The starting design was a 121-residue nanobody set against the divalent ion tolerance protein CutA1 from Thermodesulfobacteriota. Every structure and binding effect described here was computed rather than measured.

Target sequence: MDVIIFYVTCGSEAEAQKIAKALLEERLIACANLYPAIKSLYWWEGKIQEDHEVVLIMKTRKDLAPKVTTRVKELHSYECPCILTFSVKEGYEPFIDWIKKETGG

Starting nanobody: QVQLVESGGGMVQPGGSLRLSCAASGFTFSNYSMSWVRRAPGKGPEWVSVIKSNGGSPSYADSVEGRFTISRDNAKNTLYLQMNSLKPEDTALYYCARPNPFNPESLSDYWGQGTQVTVSS

A model of the two together, with the target as the first chain:
């Protein structure tokens, strides 16, 4: 499968929107979904931290993944941002075709 | 020992400007993001701004966006906050902080002693 999903967490909705819009304008992603309010629990310095964050989901061509990763890192305010990917094993072909079309594939 | 020492606070009239400084020691400053946090009278801490270790991607709370500018000088181990168009609601004790690298808006990291900013007519 030649499309991929990005999972990115951000400190605010404004940051997530800024990243999403920049990547859309650059044709590095076809679309983005924002989950505007999540509770994050994670280990830091031997303690469980609790924060509020935003999840940014992005859909693009698999071969663009290194460039998307680099651009997200450049735009993100975190020193060590969560930037993870999920492979797409199957999908609705017209939607997959649309992703490729909007990202120059 | 991480040490963060803020300076540059004072009293100003609404619309005025101040520049805060934070001298950092006890760690390799250039490897860490740095942030400003403030605490207004009778309120809990509020994240203000963050800047990455290389000076990139500064970010601001909505309440200060467009008025405040965070910067750093890694050669001098110093963090700055330029505050313009100050409002009475900016009155607070301002802290320099070394934030959590996984979420700089988290308030669970090292703090300095703070410098007082008072905006009053």
């Amino acid at each position: 499968m030649d499309v991929i999903i990005f999972y990115v967490t951000c400190g605010s909705e404004a940051e997530a929107q800024k990243i999403a819009k920049a990547l859309l304008e650059e044709r590095l992603i076809a679309c983005a979904n924002l989950y505007p309010a999540i509770k994050s629990l994670y280990w830091w310095e031997g303690k469980i931290q609790e924060d509020h964050e935003v999840v940014l989901i992005m859909k693009t061509r698999k071969d663009l993944a290194p460039k998307v990763t680099t651009r997200v890192k450049e735009l993100h305010s975190y020193e060590c941002p969560c930037i993870l990917t999920f492979s797409v094993k199957e999908g609705y072909e017209p939607f997959i075709d649309w992703i490729k079309k909007e990202t120059g594939g | 020992q991480v040490q963060l020492v803020e300076s540059g606070g004072g009293m100003v009239q609404p619309g005025g400007s101040l520049r805060l400084s934070c001298a950092a020691s006890g760690f390799t400053f250039s490897n860490y993001s740095m942030s400003w946090v403030r605490r207004a009278p009778g309120k809990g801490p509020e994240w203000v701004s963050v800047i990455k270790s290389n000076g990139g991607s500064p970010s601001y709370a909505d309440s200060v966006e467009g008025r405040f500018t965070i910067s750093r000088d890694n050669a001098k181990n110093t963090l700055y906050l330029q505050m313009n168009s100050l409002k009475p609601e900016d009155t607070a004790l301002y802290y320099c902080a070394r934030p959590n690298p996984f979420n700089p808006e988290s308030l669970s990291d090292y703090w300095g002693q703070g410098t007082q900013v008072t905006v009053s007519s």

Numbering runs sequentially along each chain and follows no antibody scheme. The binder's Ser33 in CDR1 and Ser53 in CDR2 hydrogen-bonded to target Glu79. Also in CDR2, Lys52 and Ser57 bonded to the target backbone around the end of a helix. CDR3 residues 100 to 104 lay across a largely aromatic patch formed by target Tyr42, Trp44, Tyr78 and Cys80, while binder Glu105 reached target Gly11.

## Design 1: p.Glu105Ser

Adding p.Glu105Ser to CDR3 was predicted to make binding no different. The glutamate had rested against target Gly11, whereas the shorter serine kept no steady contact. The glutamate apparently contributed little overall, and the starting design remained the current lead.

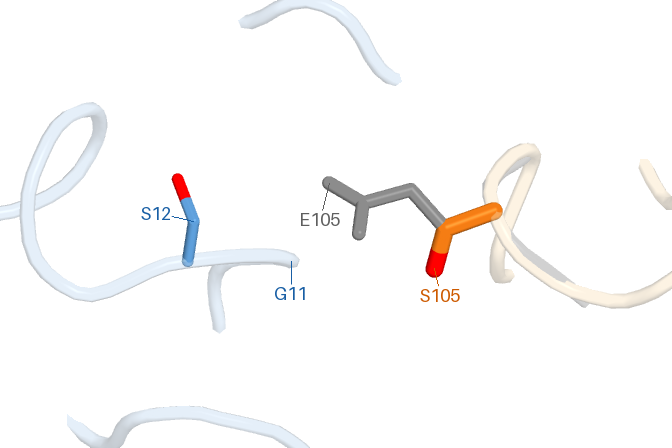
Binder p.Glu105Ser near target Gly11 and Ser12, with the old side chain gray, the new one orange and target residues blue. Dashes in these pictures mark polar contacts in a single prediction; the text counts only contacts that most of the models share.

## Design 2: p.Lys52Arg + p.Pro104Leu

Against the current lead, p.Lys52Arg + p.Pro104Leu gave weaker predicted binding and was dropped. In CDR2, Lys52 had hydrogen-bonded to the backbone of target Lys73 and His76, and in CDR3, Pro104 had leaned on target Tyr78. The mutant could not be placed reliably, so neither its contacts nor either mutation's share of the loss could be established.

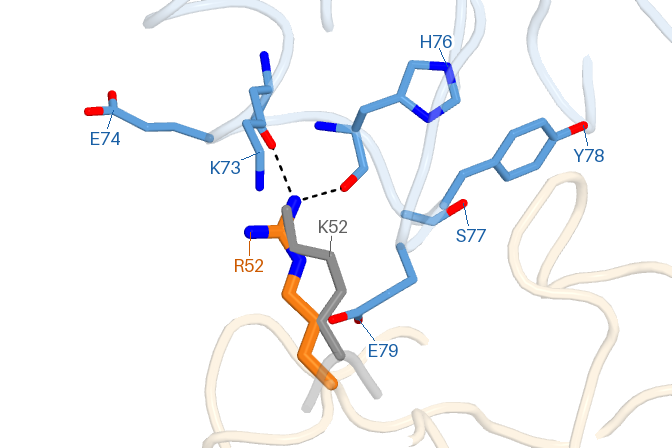
Binder p.Lys52Arg with target Lys73, His76, Ser77 and Tyr78.

## Design 3: p.Pro101Ile

In the model, p.Pro101Ile in CDR3 likely left complex formation unaffected. Isoleucine preserved proline's packing against target Trp44 and Glu79 and its backbone hydrogen bond with Cys80. It also packed against Cys80 and bonded to the Glu79 backbone, but these additions brought no evident advantage, and proline stayed.

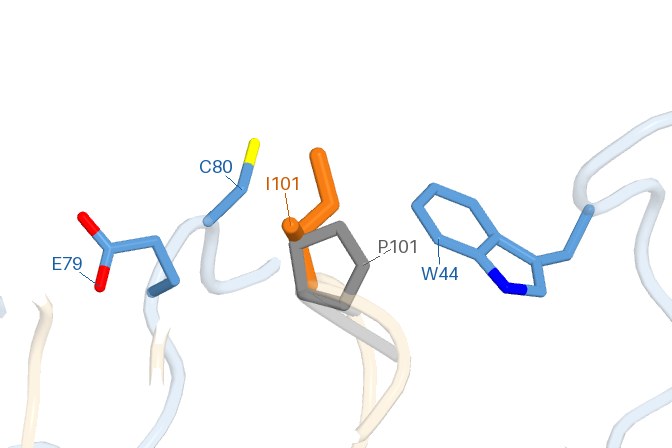
Binder p.Pro101Ile with target Trp44, Glu79 and Cys80.

## Design 4: p.Pro101Ser

Introducing p.Pro101Ser was expected to leave binding much the same. Serine gave up packing against target Glu79 but still touched Trp44 and made backbone hydrogen bonds with Glu79 and Cys80. Three quite different residues had fared alike, suggesting that this position worked mainly through its backbone. Proline was retained.

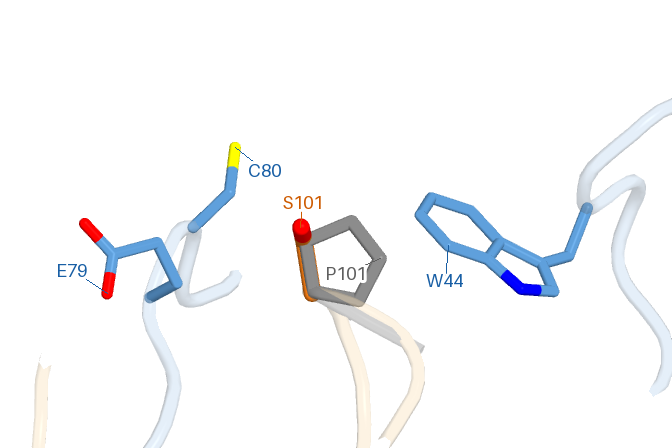
Binder p.Pro101Ser beside target Trp44, Glu79 and Cys80.

## Design 5: p.Glu105Arg

Compared with the current lead, p.Glu105Arg was predicted to bind more strongly. Glutamate had only rested on target Gly11, while arginine also hydrogen-bonded to its backbone and to Ser12. A long side chain tipped with hydrogen-bond donors probably reached partners that serine could not, and positive charge may have suited this acidic surface. This design became the current lead.

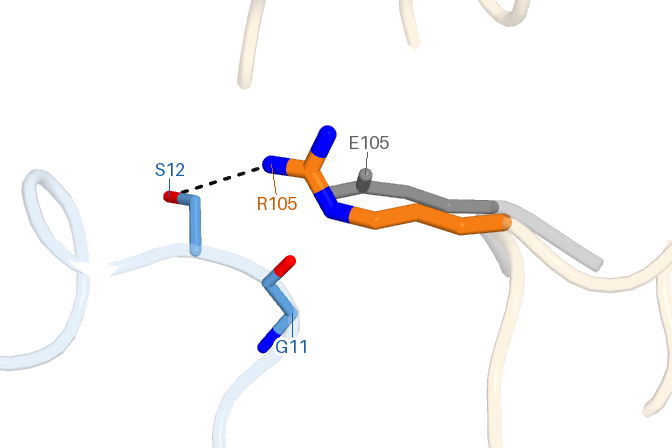
Binder p.Glu105Arg with target Gly11 and Ser12.

## Design 6: p.Arg105Leu

The mutation p.Arg105Leu likely disfavored complex formation in the model. Leucine still touched target Gly11, but its hydrocarbon side chain could not replace arginine's hydrogen bonds, a plausible reason for the loss. Elsewhere, binder Arg98 gained a salt bridge with target Glu45, and binder Lys52 lost its packing against target Tyr78. Arginine stayed.

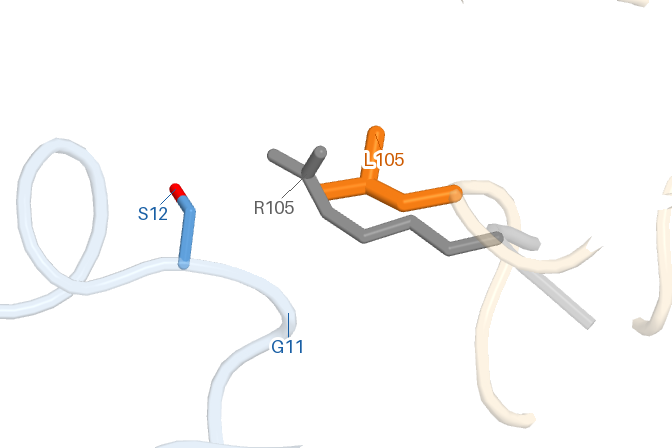
Binder p.Arg105Leu beside target Gly11 and Ser12.

## Design 7: p.Asn100Asp

Adding p.Asn100Asp to CDR3 was predicted to weaken binding. Aspartate has nearly the shape of asparagine, and it kept the hydrogen bond to target Tyr42 and the packing against Tyr42 and Trp44. However, it placed a negative charge near target Asp51. That repulsion probably outweighed a contact gained between binder Phe102 and target Tyr42, and the mutation was dropped.

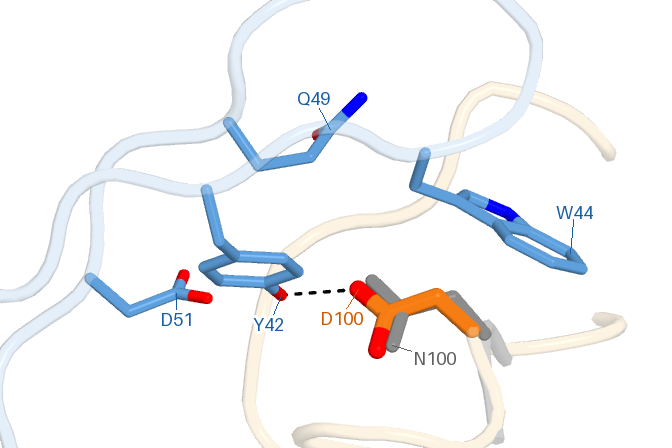
Binder p.Asn100Asp with target Tyr42, Trp44 and Asp51.

## Design 8: p.Lys52Gly

Relative to the current lead, p.Lys52Gly gave far weaker predicted binding. Lysine had donated hydrogen bonds to the backbone of target Lys73 and His76 while lying along Ser77 and Tyr78. Glycine has no side chain for either job, which probably explained the loss, although the mutant's placement was too uncertain to confirm it. Lysine was kept.

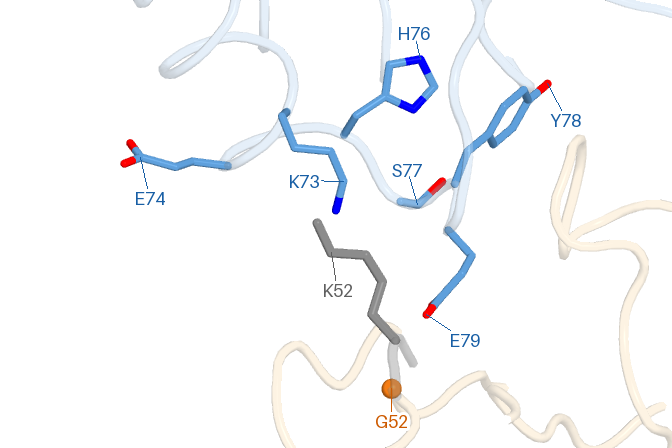
Binder p.Lys52Gly near target Lys73, His76, Ser77 and Tyr78.

## Design 9: p.Pro104Lys

The CDR3 mutation p.Pro104Lys was computed to disfavor complex formation. Lysine traded proline's contact with target Tyr78 for packing against Tyr42 and Asp51 and a salt bridge with Glu53. Proline's fit against the aromatic ring, or its stiffening of the loop, may have been worth more than the new charge pair. The current lead stood.

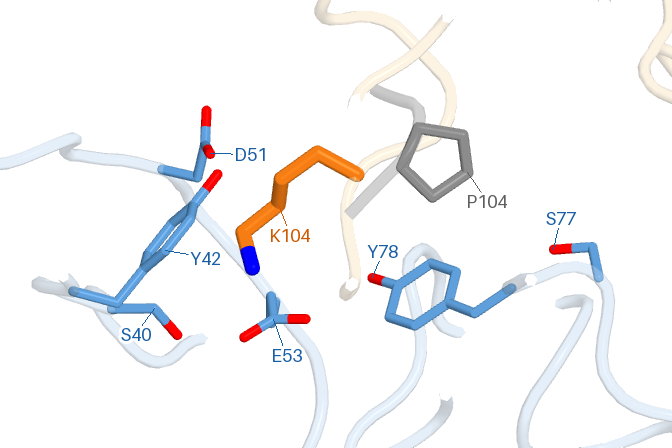
Binder p.Pro104Lys with target Tyr42, Asp51, Glu53 and Tyr78.

## Design 10: p.Asn103Tyr

Putting p.Asn103Tyr into CDR3 was predicted to tighten binding. Asparagine had hydrogen-bonded to target Asp51 and Tyr78, whereas tyrosine lay against the strand residues Tyr42 and Glu53. Binder Asn100 lost its hold on target Tyr42, and binder Lys52 gained contact with target Glu79. Covering the strands with a broad ring seemed to repay the lost hydrogen bonds. This design, which also carried Arg105, became the current lead.

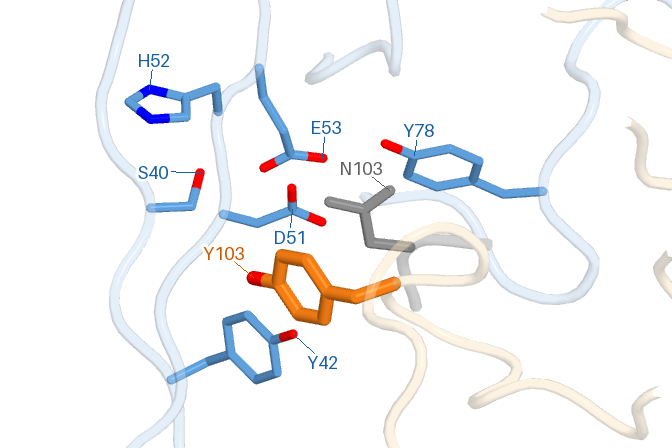
Binder p.Asn103Tyr with target Tyr42, Asp51, Glu53 and Tyr78.

## Design 11: p.Tyr32His + p.Ser106Arg

Set against the current lead, p.Tyr32His + p.Ser106Arg was equivalent in predicted binding. In CDR1, histidine only grazed target Glu79, as tyrosine had. In CDR3, arginine replaced serine's marginal contacts with target Tyr42 and Asp51 by a hydrogen bond to the Glu50 backbone. Neither mutation was carried forward.

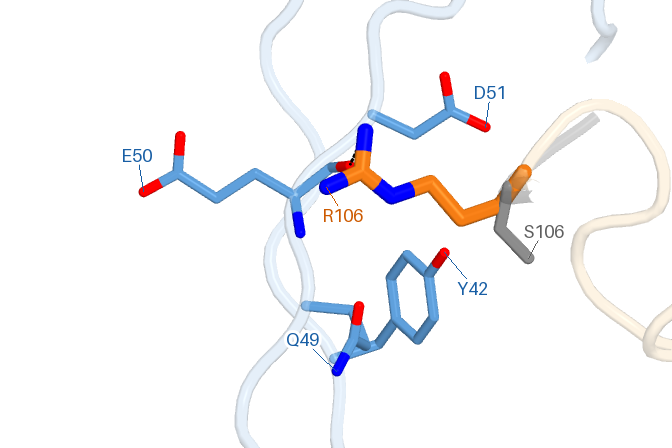
Binder p.Ser106Arg with target Tyr42, Gln49, Glu50 and Asp51.

## Design 12: p.Phe102Tyr

As modelled, p.Phe102Tyr likely left complex formation unchanged. Both rings at this CDR3 position sat against target Trp44 and Cys80, and the added hydroxyl found no hydrogen-bond partner on the target. The shared ring presumably supplied the useful contact, and phenylalanine stayed.

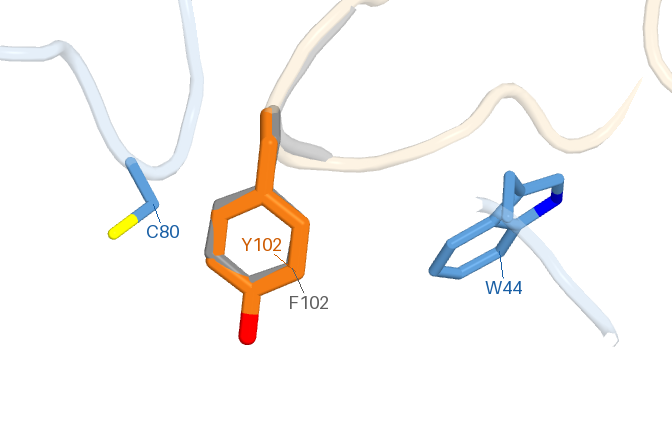
Binder p.Phe102Tyr beside target Trp44 and Cys80.

## Design 13: p.Ser59Met

Adding p.Ser59Met to CDR2 was expected to make binding no different. Serine had just brushed target Ser77, while the longer methionine spread over Gly11, Ser77 and Tyr78. Binder Arg105 gained a salt bridge with target Asp51 and a hydrogen bond to the His52 backbone, and binder Ser106 settled against target Tyr42. The contacts did not explain the lack of benefit, and the current lead was unchanged.

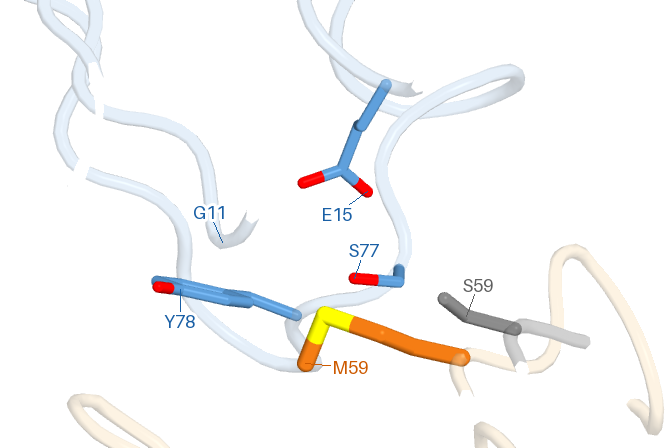
Binder p.Ser59Met with target Gly11, Ser77 and Tyr78.

## Design 14: p.Ser33Gly + p.Tyr103Leu

Versus the current lead, p.Ser33Gly + p.Tyr103Leu was predicted to bind more weakly and was set aside. Glycine removed the CDR1 hydrogen bond to target Glu79. Leucine still met target Tyr42 and Glu53, but without tyrosine's flat ring. Either change, or both, could have caused the loss.

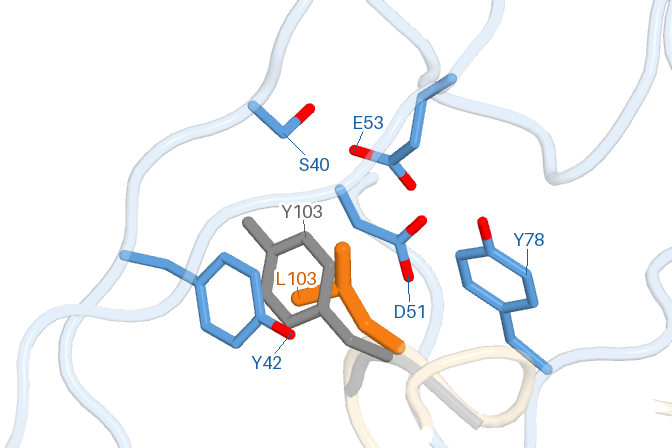
Binder p.Tyr103Leu with target Tyr42 and Glu53.

## Design 15: p.Tyr103Ile

The mutation p.Tyr103Ile likely disfavored formation of the modelled complex. Isoleucine touched target Tyr42 and Glu53, as tyrosine had, and Asp51 as well. A branched aliphatic group probably fitted this surface less well than an aromatic ring did, despite meeting the same neighbors. Tyrosine was retained.

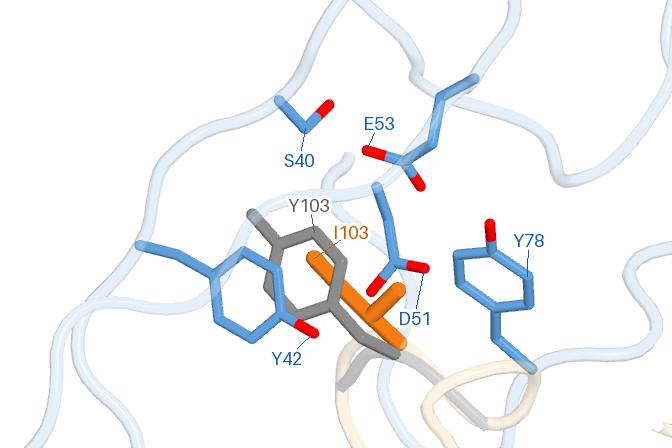
Binder p.Tyr103Ile with target Tyr42, Asp51 and Glu53.

## Design 16: p.Ser59Met + p.Ser106Thr

Introducing p.Ser59Met + p.Ser106Thr was predicted to make binding tighter, and both entered the current lead. Neither serine had made much contact. Methionine again covered target Gly11, Ser77 and Tyr78, while threonine, which offers a methyl beside its hydroxyl, hydrogen-bonded to target Tyr42 and packed against Trp44 and Gln49. Binder Arg105 again engaged target Asp51 and His52, and binder Pro101 lost its packing against target Trp44.

Because p.Ser59Met alone had been neutral, threonine appeared to make the difference. Whether it needed the methionine was not tested.

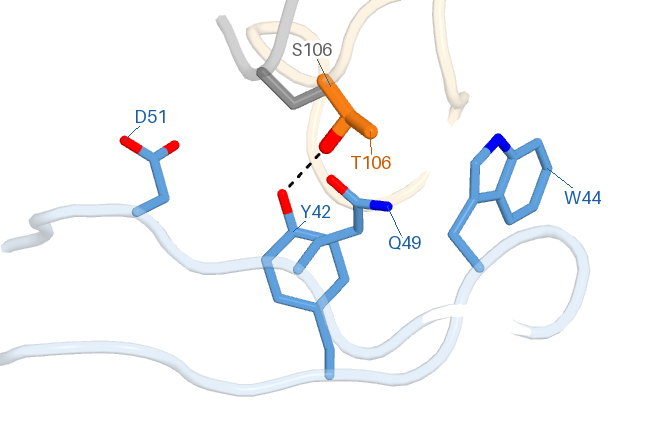
Binder p.Ser106Thr with target Tyr42, Trp44 and Gln49.

## Design 17: p.Tyr103Asn

Compared with the current lead, the reversion p.Tyr103Asn gave far weaker computed binding. Asparagine returned to target Asp51 and Tyr78, abandoning Tyr42 and Glu53, and binder Asn100 regained target Tyr42. In CDR2, Lys52 lost contact with target Glu79, Ser57 lost a hydrogen bond to the target's Leu75 backbone, and Met59 shifted from target Gly11 to Glu15. Tyrosine, which was kept, may therefore have helped to seat the neighboring loop too.

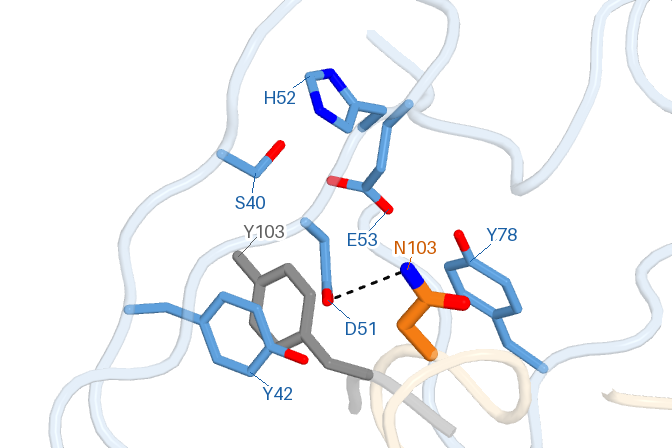
Binder p.Tyr103Asn with target Tyr42, Asp51, Glu53 and Tyr78.

## Design 18: p.Arg105Gly

The mutation p.Arg105Gly was predicted to disfavor complex formation strongly. Arginine had hydrogen-bonded to the backbones of target Gly11 and His52 and formed a salt bridge with Asp51, which glycine hardly reached. Binder Lys52 and Ser57 also lost contacts, although Met59 and Pro101 gained some. Losing arginine's polar network, perhaps along with some loop rigidity, probably caused the drop. Arginine stayed.

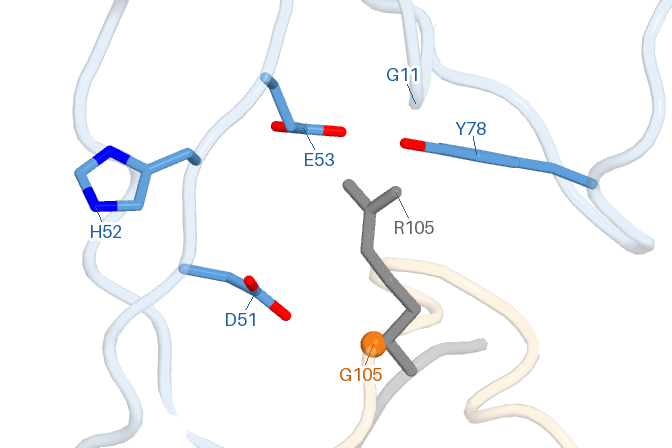
Binder p.Arg105Gly with target Gly11, Asp51 and His52.

## The final design and the target's preferences

Design 16 was the best overall. It carried p.Ser59Met + p.Asn103Tyr + p.Glu105Arg + p.Ser106Thr, had a confidently modelled interface, and was predicted to bind far better than the starting nanobody.

Final sequence: QVQLVESGGGMVQPGGSLRLSCAASGFTFSNYSMSWVRRAPGKGPEWVSVIKSNGGSPMYADSVEGRFTISRDNAKNTLYLQMNSLKPEDTALYYCARPNPFYPRTLSDYWGQGTQVTVSS

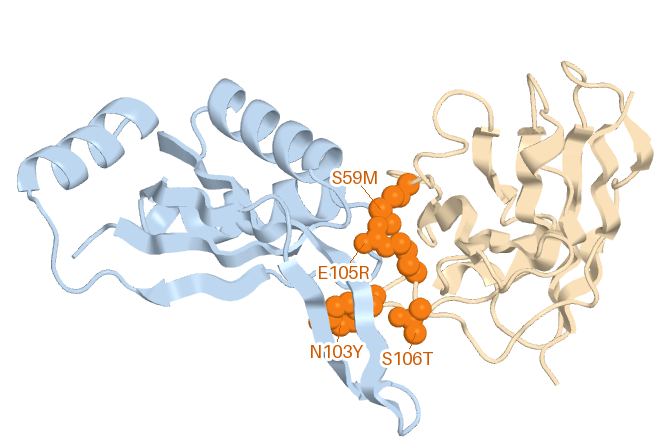
The final complex, with the target pale blue, the binder pale orange and side chains that differ from the start as orange spheres.

The predictions favored a binder that covered the target's aromatic patch and offered hydrogen-bond donors to its acids and exposed backbone. In CDR3, this meant tyrosine at 103 against target Tyr42 and Glu53, arginine at 105 reaching target Gly11, Asp51 and His52, and proline at 104 on target Tyr78. Threonine at 106 was favored in the company of methionine at 59. In CDR2, Lys52 appeared to anchor the binder at the end of the target helix, while binder Ser33 and Ser53 held target Glu79, though neither serine was tested alone. Binder position 101 tolerated varied side chains, and 102 accepted either phenylalanine or tyrosine.

The predictions argued against glycine at binder positions 52 and 105, leucine at 105, asparagine or isoleucine at 103, and lysine at 104. They also disfavored a negative charge at binder position 100, beside target Asp51. A similar pairing of like charges, between binder Asp109 and target Glu45, was present in the final design and went untested.